Side-chain chemistry at a nanobody interface with peptide deformylase

A site that mixes acidic loops, exposed backbone and nonpolar side chains poses a problem of compensation: a binder must cover the greasy surface while replacing the hydrogen bonds that buried polar groups once made with water. The target here is peptide deformylase from Planctomycetota, and the binder is a nanobody. All structures and effects on binding are computed predictions, not measurements.

Target sequence: MPVDPSTLAVVTYPAPILRTRSTPVEGITDEVRAVALRMIELMFASDGIGLAANQVGLPWRLFVAHVPASDDPDDPRSPESDTPTATGAPTVYINPVLSDPERDLTPMEEGCLSLPEIHGEVRRPSQITITALDLQGRRFTQRGAGLLARCWQHEVDHLEGVLILDRMTPASRLRNRARVRDLEDGAQGRPS

Starting nanobody: QVQLQESGGGLVQAGGSLKLSCTASGLLSSFYAVGWFRQIARKKREFVASILRRSGSTNYLDSVKGRFIISRDDAKNTLYLQMNSLKPEDTAVYYCAAGSNNWGPRNSAFYQYWGQGTQVTVSS

Folding the sequences together gives this model.
């Protein structure tokens, strides 16, 4: 049964799909293209920089991202270096694979559209390589750094059923404990 | 397109207090987070405090926790920063900021709208 893109919406933790390992997209059909374009719309509507198919209820190995460039000297980002830190346009990643992570981990606060009002410090490699298919089925490989590399790792985690709840530091887990419990209790209909 | 305007800065002696205000051309309650950052000359902007839309949860820079209080008055569409027990190291330009992105309320990169800044100077 084909997916109707207009019915897609961001799902919230603890929805089971967020803990489901995605399966590869076997063909890049009109359905896949329409879903990807809808996911870009939802990402922008939420002011997000990335969105994985799990977050819209689909077990597909697909995510979208747009990490805007910045001339801010406190946070410069560019799509046009050998190791970009931004995207030039919204980008679709089908069947993505990460490789060659930099050994040093850099901390940064992350949030998630599926974890409302939960933020935590996550340590990740500052550079990494992604290989994926685009919407035309063409394979591409790109090394990235900074916020772009972090975004790729965050979104690929979603495709593995991994959330920042699993990655954040112990201090961040403690800080968020009550909010996580509230989300879990709300889904079970338990009185607060 | 959303314009933010800070006020309330000035000169104060160490141990004193100031209250900063921030008004906006659009509803502050419509943003995921609103907050205050500060900039000491030739340094990156430093997170000071934020407040989240839904829960009203607050976040503070460790060095100001217990001395600074962020609050929001939705009826007046105004964000406040009450700064108590001020120290010379609190001297900076203070900026009001608003953002719709839920990735990092402590990270300046995720705030889309900024005010012009107001100078706070704490004399020893």
């Amino acid at each position: 049964m084909p997916v109707d893109p207009s019915t897609l919406a961001v799902v919230t933790y603890p929805a089971p799909i967020l803990r489901t390992r995605s399966t590869p997209v076997e063909g890049i059909t009109d359905e896949v293209r329409a879903v990807a374009l809808r996911m870009i719309e939802l990402m922008f509507a939420s002011d997000g920089i990335g969105l994985a198919a799990n977050q819209v209820g689909l077990p597909w190995r697909l995510f979208v991202a747009h990490v805007p460039a910045s001339d801010d000297p406190d946070d410069p980002r560019s799509p046009e270096s050998d190791t970009p830190t931004a995207t030039g346009a919204p980008t679709v990643y089908i069947n993505p694979v990460l490789s060659d992570p930099e050994r040093d981990l850099t901390p940064m606060e992350e949030g998630c559209l599926s974890l409302p009002e939960i933020h935590g410090e996550v340590r990740r490699p500052s550079q990494i390589t992604i290989t994926a298919l685009d919407l035309q089925g063409r394979r591409f490989t790109q090394r990235g750094a900074g916020l772009l590399a972090r975004c790729w790792q965050h979104e690929v985690d979603h495709l593995e059923g991994v959330l920042i709840l699993d990655r954040m530091t112990p201090a961040s887990r403690l800080r968020n404990r009550a909010r996580v419990r509230d989300l879990e209790d709300g889904a079970q209909g338990r009185p607060s | 397109q959303v314009q933010l305007q800070e006020s309330g800065g000035g000169l104060v002696q160490a141990g004193g207090s100031l209250k900063l205000s921030c008004t906006a051309s659009g509803l502050l309650s419509s943003f995921y987070a609103v907050g205050w950052f500060r900039q000491i000359a030739r340094k990156k902007r430093e997170f000071v405090a934020s407040i989240l839309r839904r829960s009203g949860s607050t976040n503070y820079l460790d060095s100001v926790k217990g001395r600074f209080i962020i609050s929001r008055d939705d009826a007046k569409n105004t964000l406040y920063l009450q700064m108590n027990s001020l120290k010379p190291e609190d001297t900076a330009v203070y900026y009001c900021a608003a953002g719709s992105n839920n990735w990092g309320p402590r990270n300046s990169a995720f705030y889309q709208y900024w005010g012009q800044g107001t100078q706070v100077t704490v004399s020893s």

Numbering is sequential along each chain and follows no antibody scheme. Initially, the nanobody's CDR1 and CDR2 loops meet the target around E117, CDR3 reaches between target D47 and E109, and framework R45 pairs with target D72 and D74. Each mutant carries substitutions in the best nanobody so far, called the parent.

1. For W103N+P105L, the prediction is that binding is sharply down. In the parent, W103 lies against target I49, E110, G111, L147, R150 and H154, while P105 rests on target E109 and H119. The mutant has no reliable docked position. Exchanging a broad indole for a small amide is a plausible cause, although the leucine may contribute.

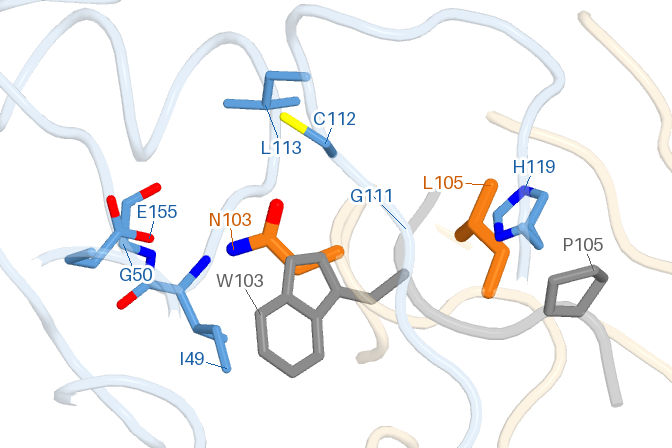
W103N+P105L near target I49, G111 and H119, with old side chains gray, new ones orange and target residues blue. The close-ups each come from a single predicted structure, whose polar contacts are dashed; the text goes by what most predictions agree on, which may be fewer bonds.

2. For binding to the target, L52N is predicted to be very harmful. The CDR2 leucine sits against target E117, whereas the asparagine mutant cannot be placed with confidence. Since the side chains are similar in size, the loss of nonpolar surface probably matters.

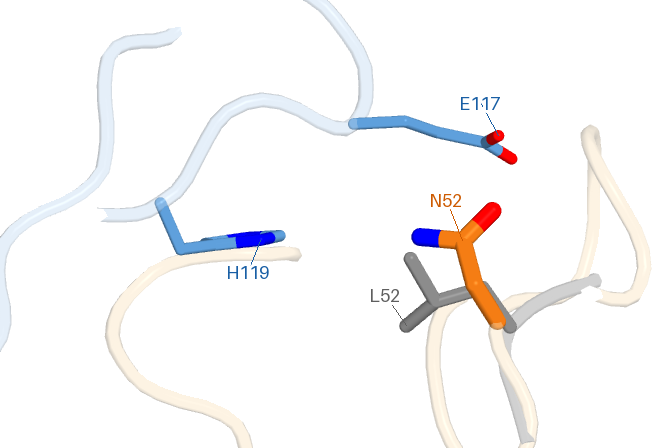
L52N, laid onto the parent's pose, beside target E117 and H119.

3. As for R54Y, the nanobody is expected to bind worse. R54, in CDR2, hydrogen-bonds to target E117 through its backbone, which tyrosine could also do. The mutant's pose is uncertain, and the contacts leave the decline unexplained.

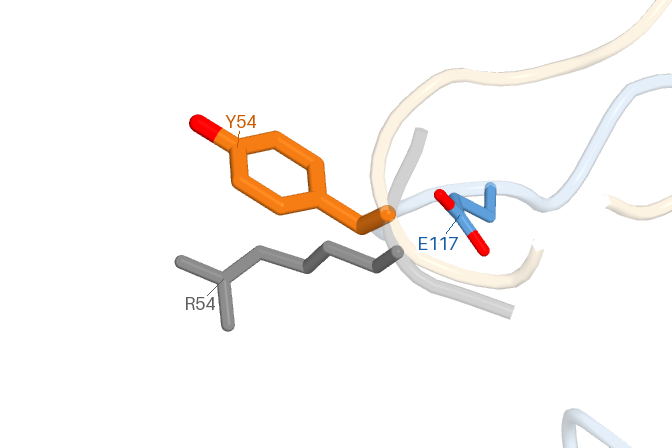
R54Y beside target E117.

4. With S55G+W103Y, the modelled complex seems much more loosely bound, and no dependable arrangement emerges. Glycine removes the CDR2 hydroxyl that bonds to target E117, while tyrosine offers a smaller ring to the surface around target I49 and H154. Either loss could be responsible.

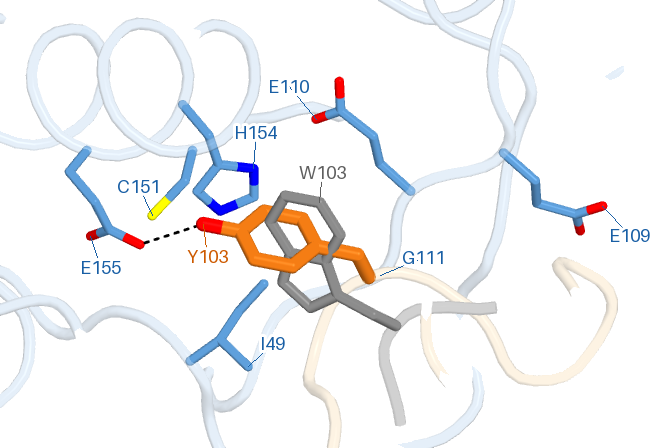
W103Y among target I49, E110, G111 and H154.

5. The computed verdict on S55D+R106G is that binding falls steeply. The parent's S55 bonds to target E117, and its R106 lies along target E109 with a backbone hydrogen bond. The new geometry is unresolved, but aspartate may repel E117, and glycine may loosen CDR3.

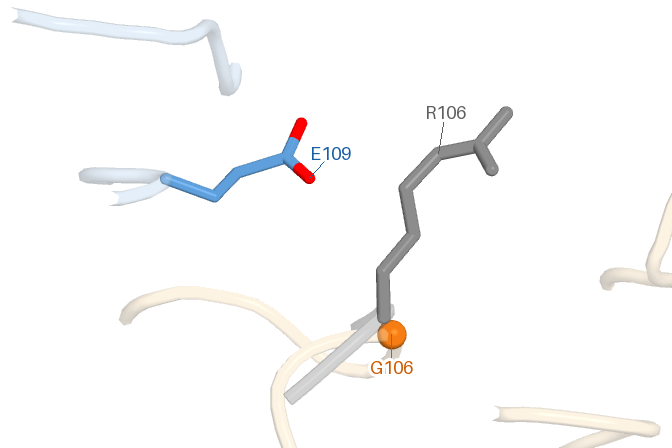
R106G beside target E109.

6. For predicted binding, Y32I is harmful. This CDR1 tyrosine both touches and hydrogen-bonds to target E117 and H119. Isoleucine has neither ring nor hydroxyl, which may explain why the mutant finds no convincing fit.

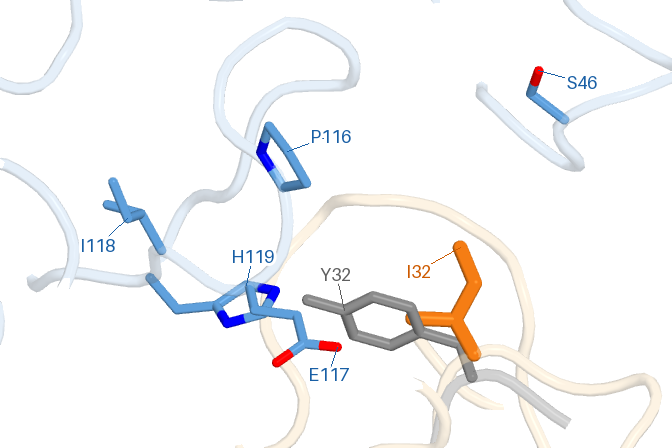
Y32I near target P116, E117 and H119.

7. As for R54V+W103D, the nanobody ends up binding far worse in the model, with no trustworthy placement. Valine replaces a residue whose backbone bonds to target E117. Aspartate removes the extensive packing of W103 and could bring negative charge near target E109 and E110, making it the likelier, though unproven, cause.

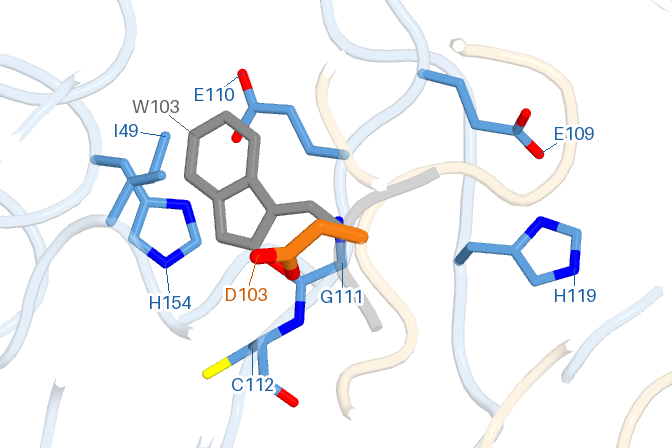
W103D among target I49, E109, E110 and H154.

8. With R54P, the predicted complex seems about as tightly bound as before, and the parent is kept. Proline, which lacks an amide hydrogen, gives up the backbone bond to target E117. Nanobody Y32 also loses its bond to the E117 backbone, but nanobody Y32 and N102 gain contacts with target D47, perhaps in compensation.

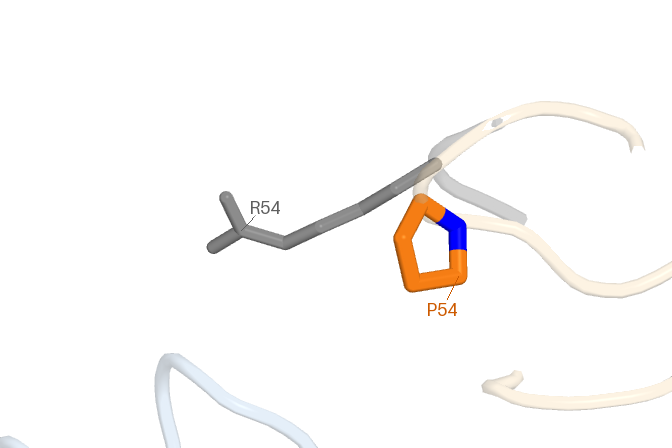
R54P, with the parent laid onto the new pose and no target residue close enough to draw.

9. The call for P105I is that predicted binding is up. Proline only rests against target E109 and H119; isoleucine keeps the H119 contact and adds a backbone hydrogen bond to E109, plausibly through its newly available amide hydrogen. Nanobody W103 also trades some contact with target G111 for a bond to the E109 backbone. This mutant becomes the parent.

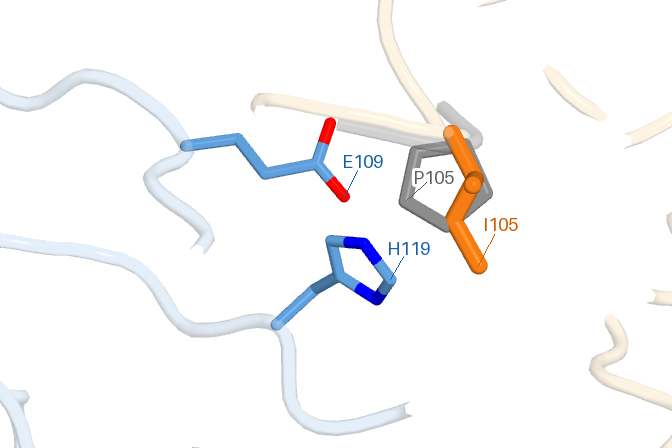
P105I beside target E109 and H119.

10. For binding to the target, N101Y+W103Q is computed to be detrimental. In CDR3, Y101 extends the old contact with target D47 to I49 and P68. However, Q103 retains only I49 among the tryptophan's partners, and nanobody N102 loses its bond to the target C112 backbone. The added packing apparently cannot repay these losses.

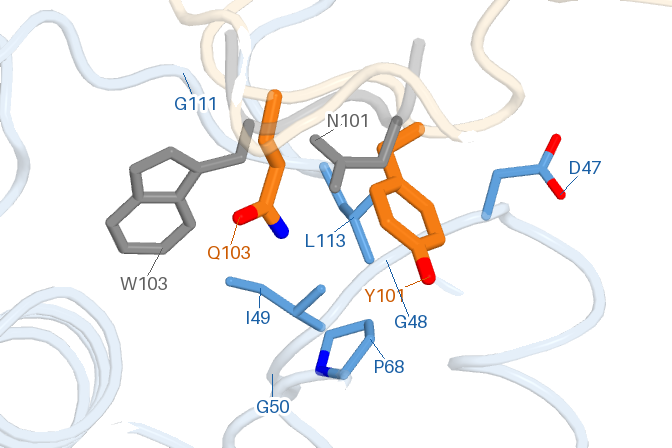
N101Y+W103Q near target D47, I49, P68 and G111.

11. As for N101D+F110Y, the nanobody is predicted to bind much worse. In CDR3, Y110 keeps the contact with target L147, adds target M108 and E109, and bonds to the E109 backbone, while nanobody W103 loses its own bond there. Residue 101 shifts from target D47 to I49, and nanobody N102 releases target C112. Repulsion from D47 and competition for E109 are both possible causes.

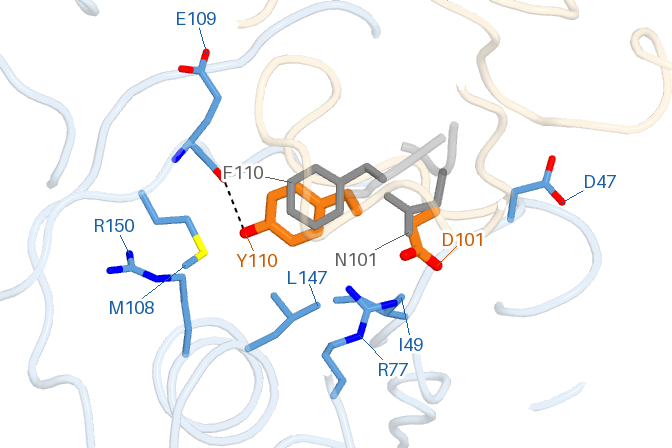
N101D+F110Y near target D47, I49, E109 and L147.

12. With S55G+W103Y, now on the parent carrying I105, the modelled complex again seems far more loosely bound. The serine that bonds to target E117 and the indole that bonds to the target E109 backbone are gone, and no credible pose remains. I105 does not rescue this pair.

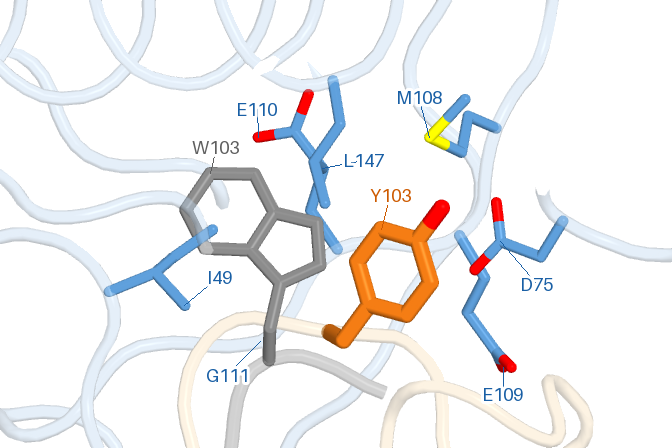
W103Y near target I49, E109, G111 and L147.

13. The prediction for L52Y+R54S is that binding rises. Y52 preserves the leucine's contact with target E117 and reaches target H119, adding packing and a hydrogen bond. R54 has no persistent contact in this parent, whereas S54 bonds to E117 through both backbone and hydroxyl. Together these gains appear to outweigh the lost bond from nanobody N102 to target C112, and both substitutions are carried forward.

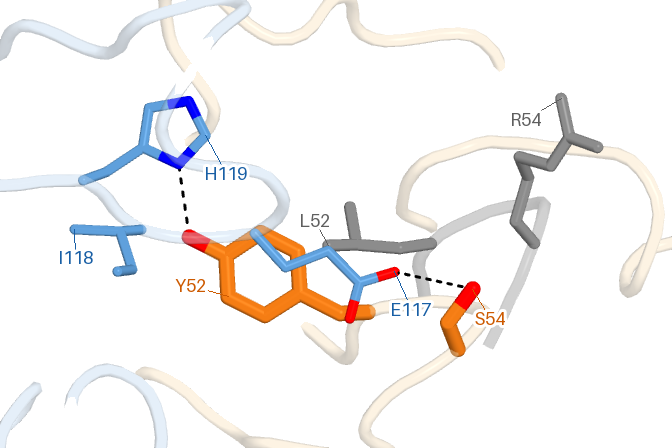
L52Y+R54S beside target E117, I118 and H119.

14. For modelled binding, S57Y+N101I is beneficial, and the pair enters the parent. In CDR2, S57 has no lasting partner, but the longer tyrosine lies against A178 and R179 on a target helix and hydrogen-bonds to its D182. I101 only grazes target D47 and I49, where asparagine leaned on D47. Nanobody N102 gains a backbone bond to D47, while nanobody S54 loses its side-chain bond to target E117. The helix contact is the likeliest benefit, though it is not tested alone.

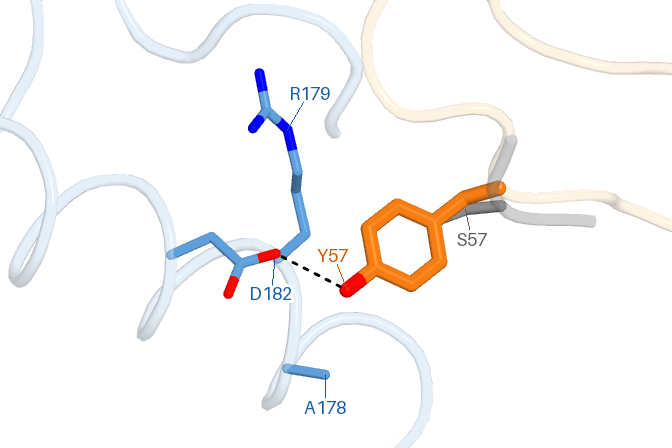
S57Y beside target A178, R179 and D182.

15. As for N102S+R106Y, the nanobody is expected to bind about as well as before, so the parent stands. S102 keeps the backbone bonds to target D47 and H119, exchanging contact with target L113 for a further bond to D47. Y106 holds target E109 as arginine did and removes a positive charge near target R175. The preserved backbone bonds may explain the tolerance.

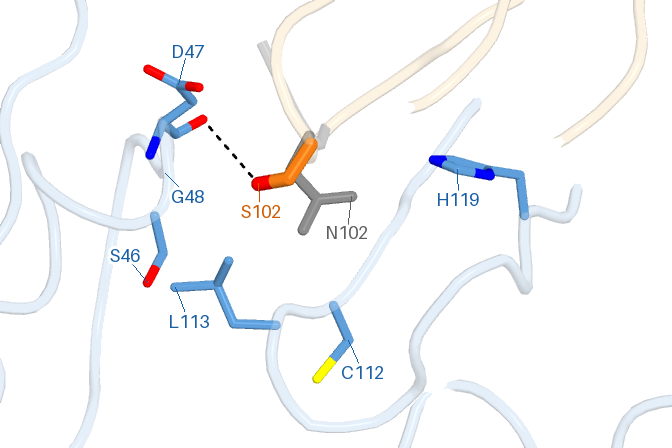
N102S among target D47, L113 and H119.

16. With S55G+Y57R, the computed complex seems more loosely bound. R57 forms a salt bridge with target E117, but gives up target A178 and D182 and sits near the like charge of target R179. G55 loses the serine's bonds to E117, and nanobody Y32, R53 and S54 also lose contacts there. The salt bridge seems a poor exchange for this network.

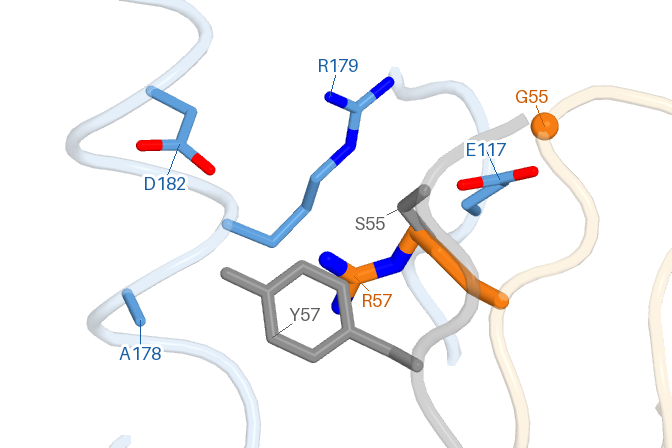
S55G+Y57R near target E117, A178, R179 and D182.

The best design is mutant 14, which carries L52Y+R54S+S57Y+N101I+P105I. Its interface is confidently modelled, and it is predicted to bind far better than the starting nanobody.

Final nanobody: QVQLQESGGGLVQAGGSLKLSCTASGLLSSFYAVGWFRQIARKKREFVASIYRSSGYTNYLDSVKGRFIISRDDAKNTLYLQMNSLKPEDTAVYYCAAGSINWGIRNSAFYQYWGQGTQVTVSS

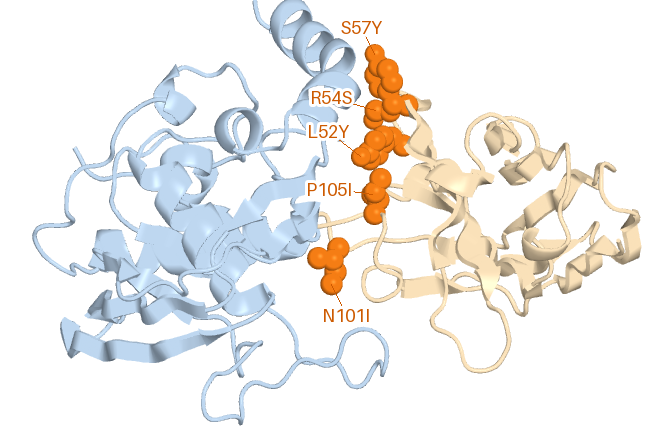
The final complex, with the target pale blue, the nanobody pale orange and side chains that differ from the start as orange spheres.

Against this target, the predictions favor a CDR3 with tryptophan at 103, packed among target I49, L147, R150 and H154. Every replacement fares worse, although each comes with another substitution. Nearby, they favor isoleucine at 105, whose backbone can bond to target E109. Nanobody positions 102 and 106 also bond through the backbone and accept serine and tyrosine together.

Around target E117 and H119, the favored nanobody has tyrosines at 32 and 52 and serine at 55. Position 54 accepts proline, or serine alongside Y52, but fares worse with tyrosine. Tyrosine at 57, introduced with isoleucine at 101, extends the interface to the target helix bearing D182. The predictions argue against asparagine at 52 and isoleucine at 32 and, on the evidence of paired substitutions, against smaller residues at 103, glycine at 55 or 106, arginine at 57, and aspartate facing the target's acidic loops.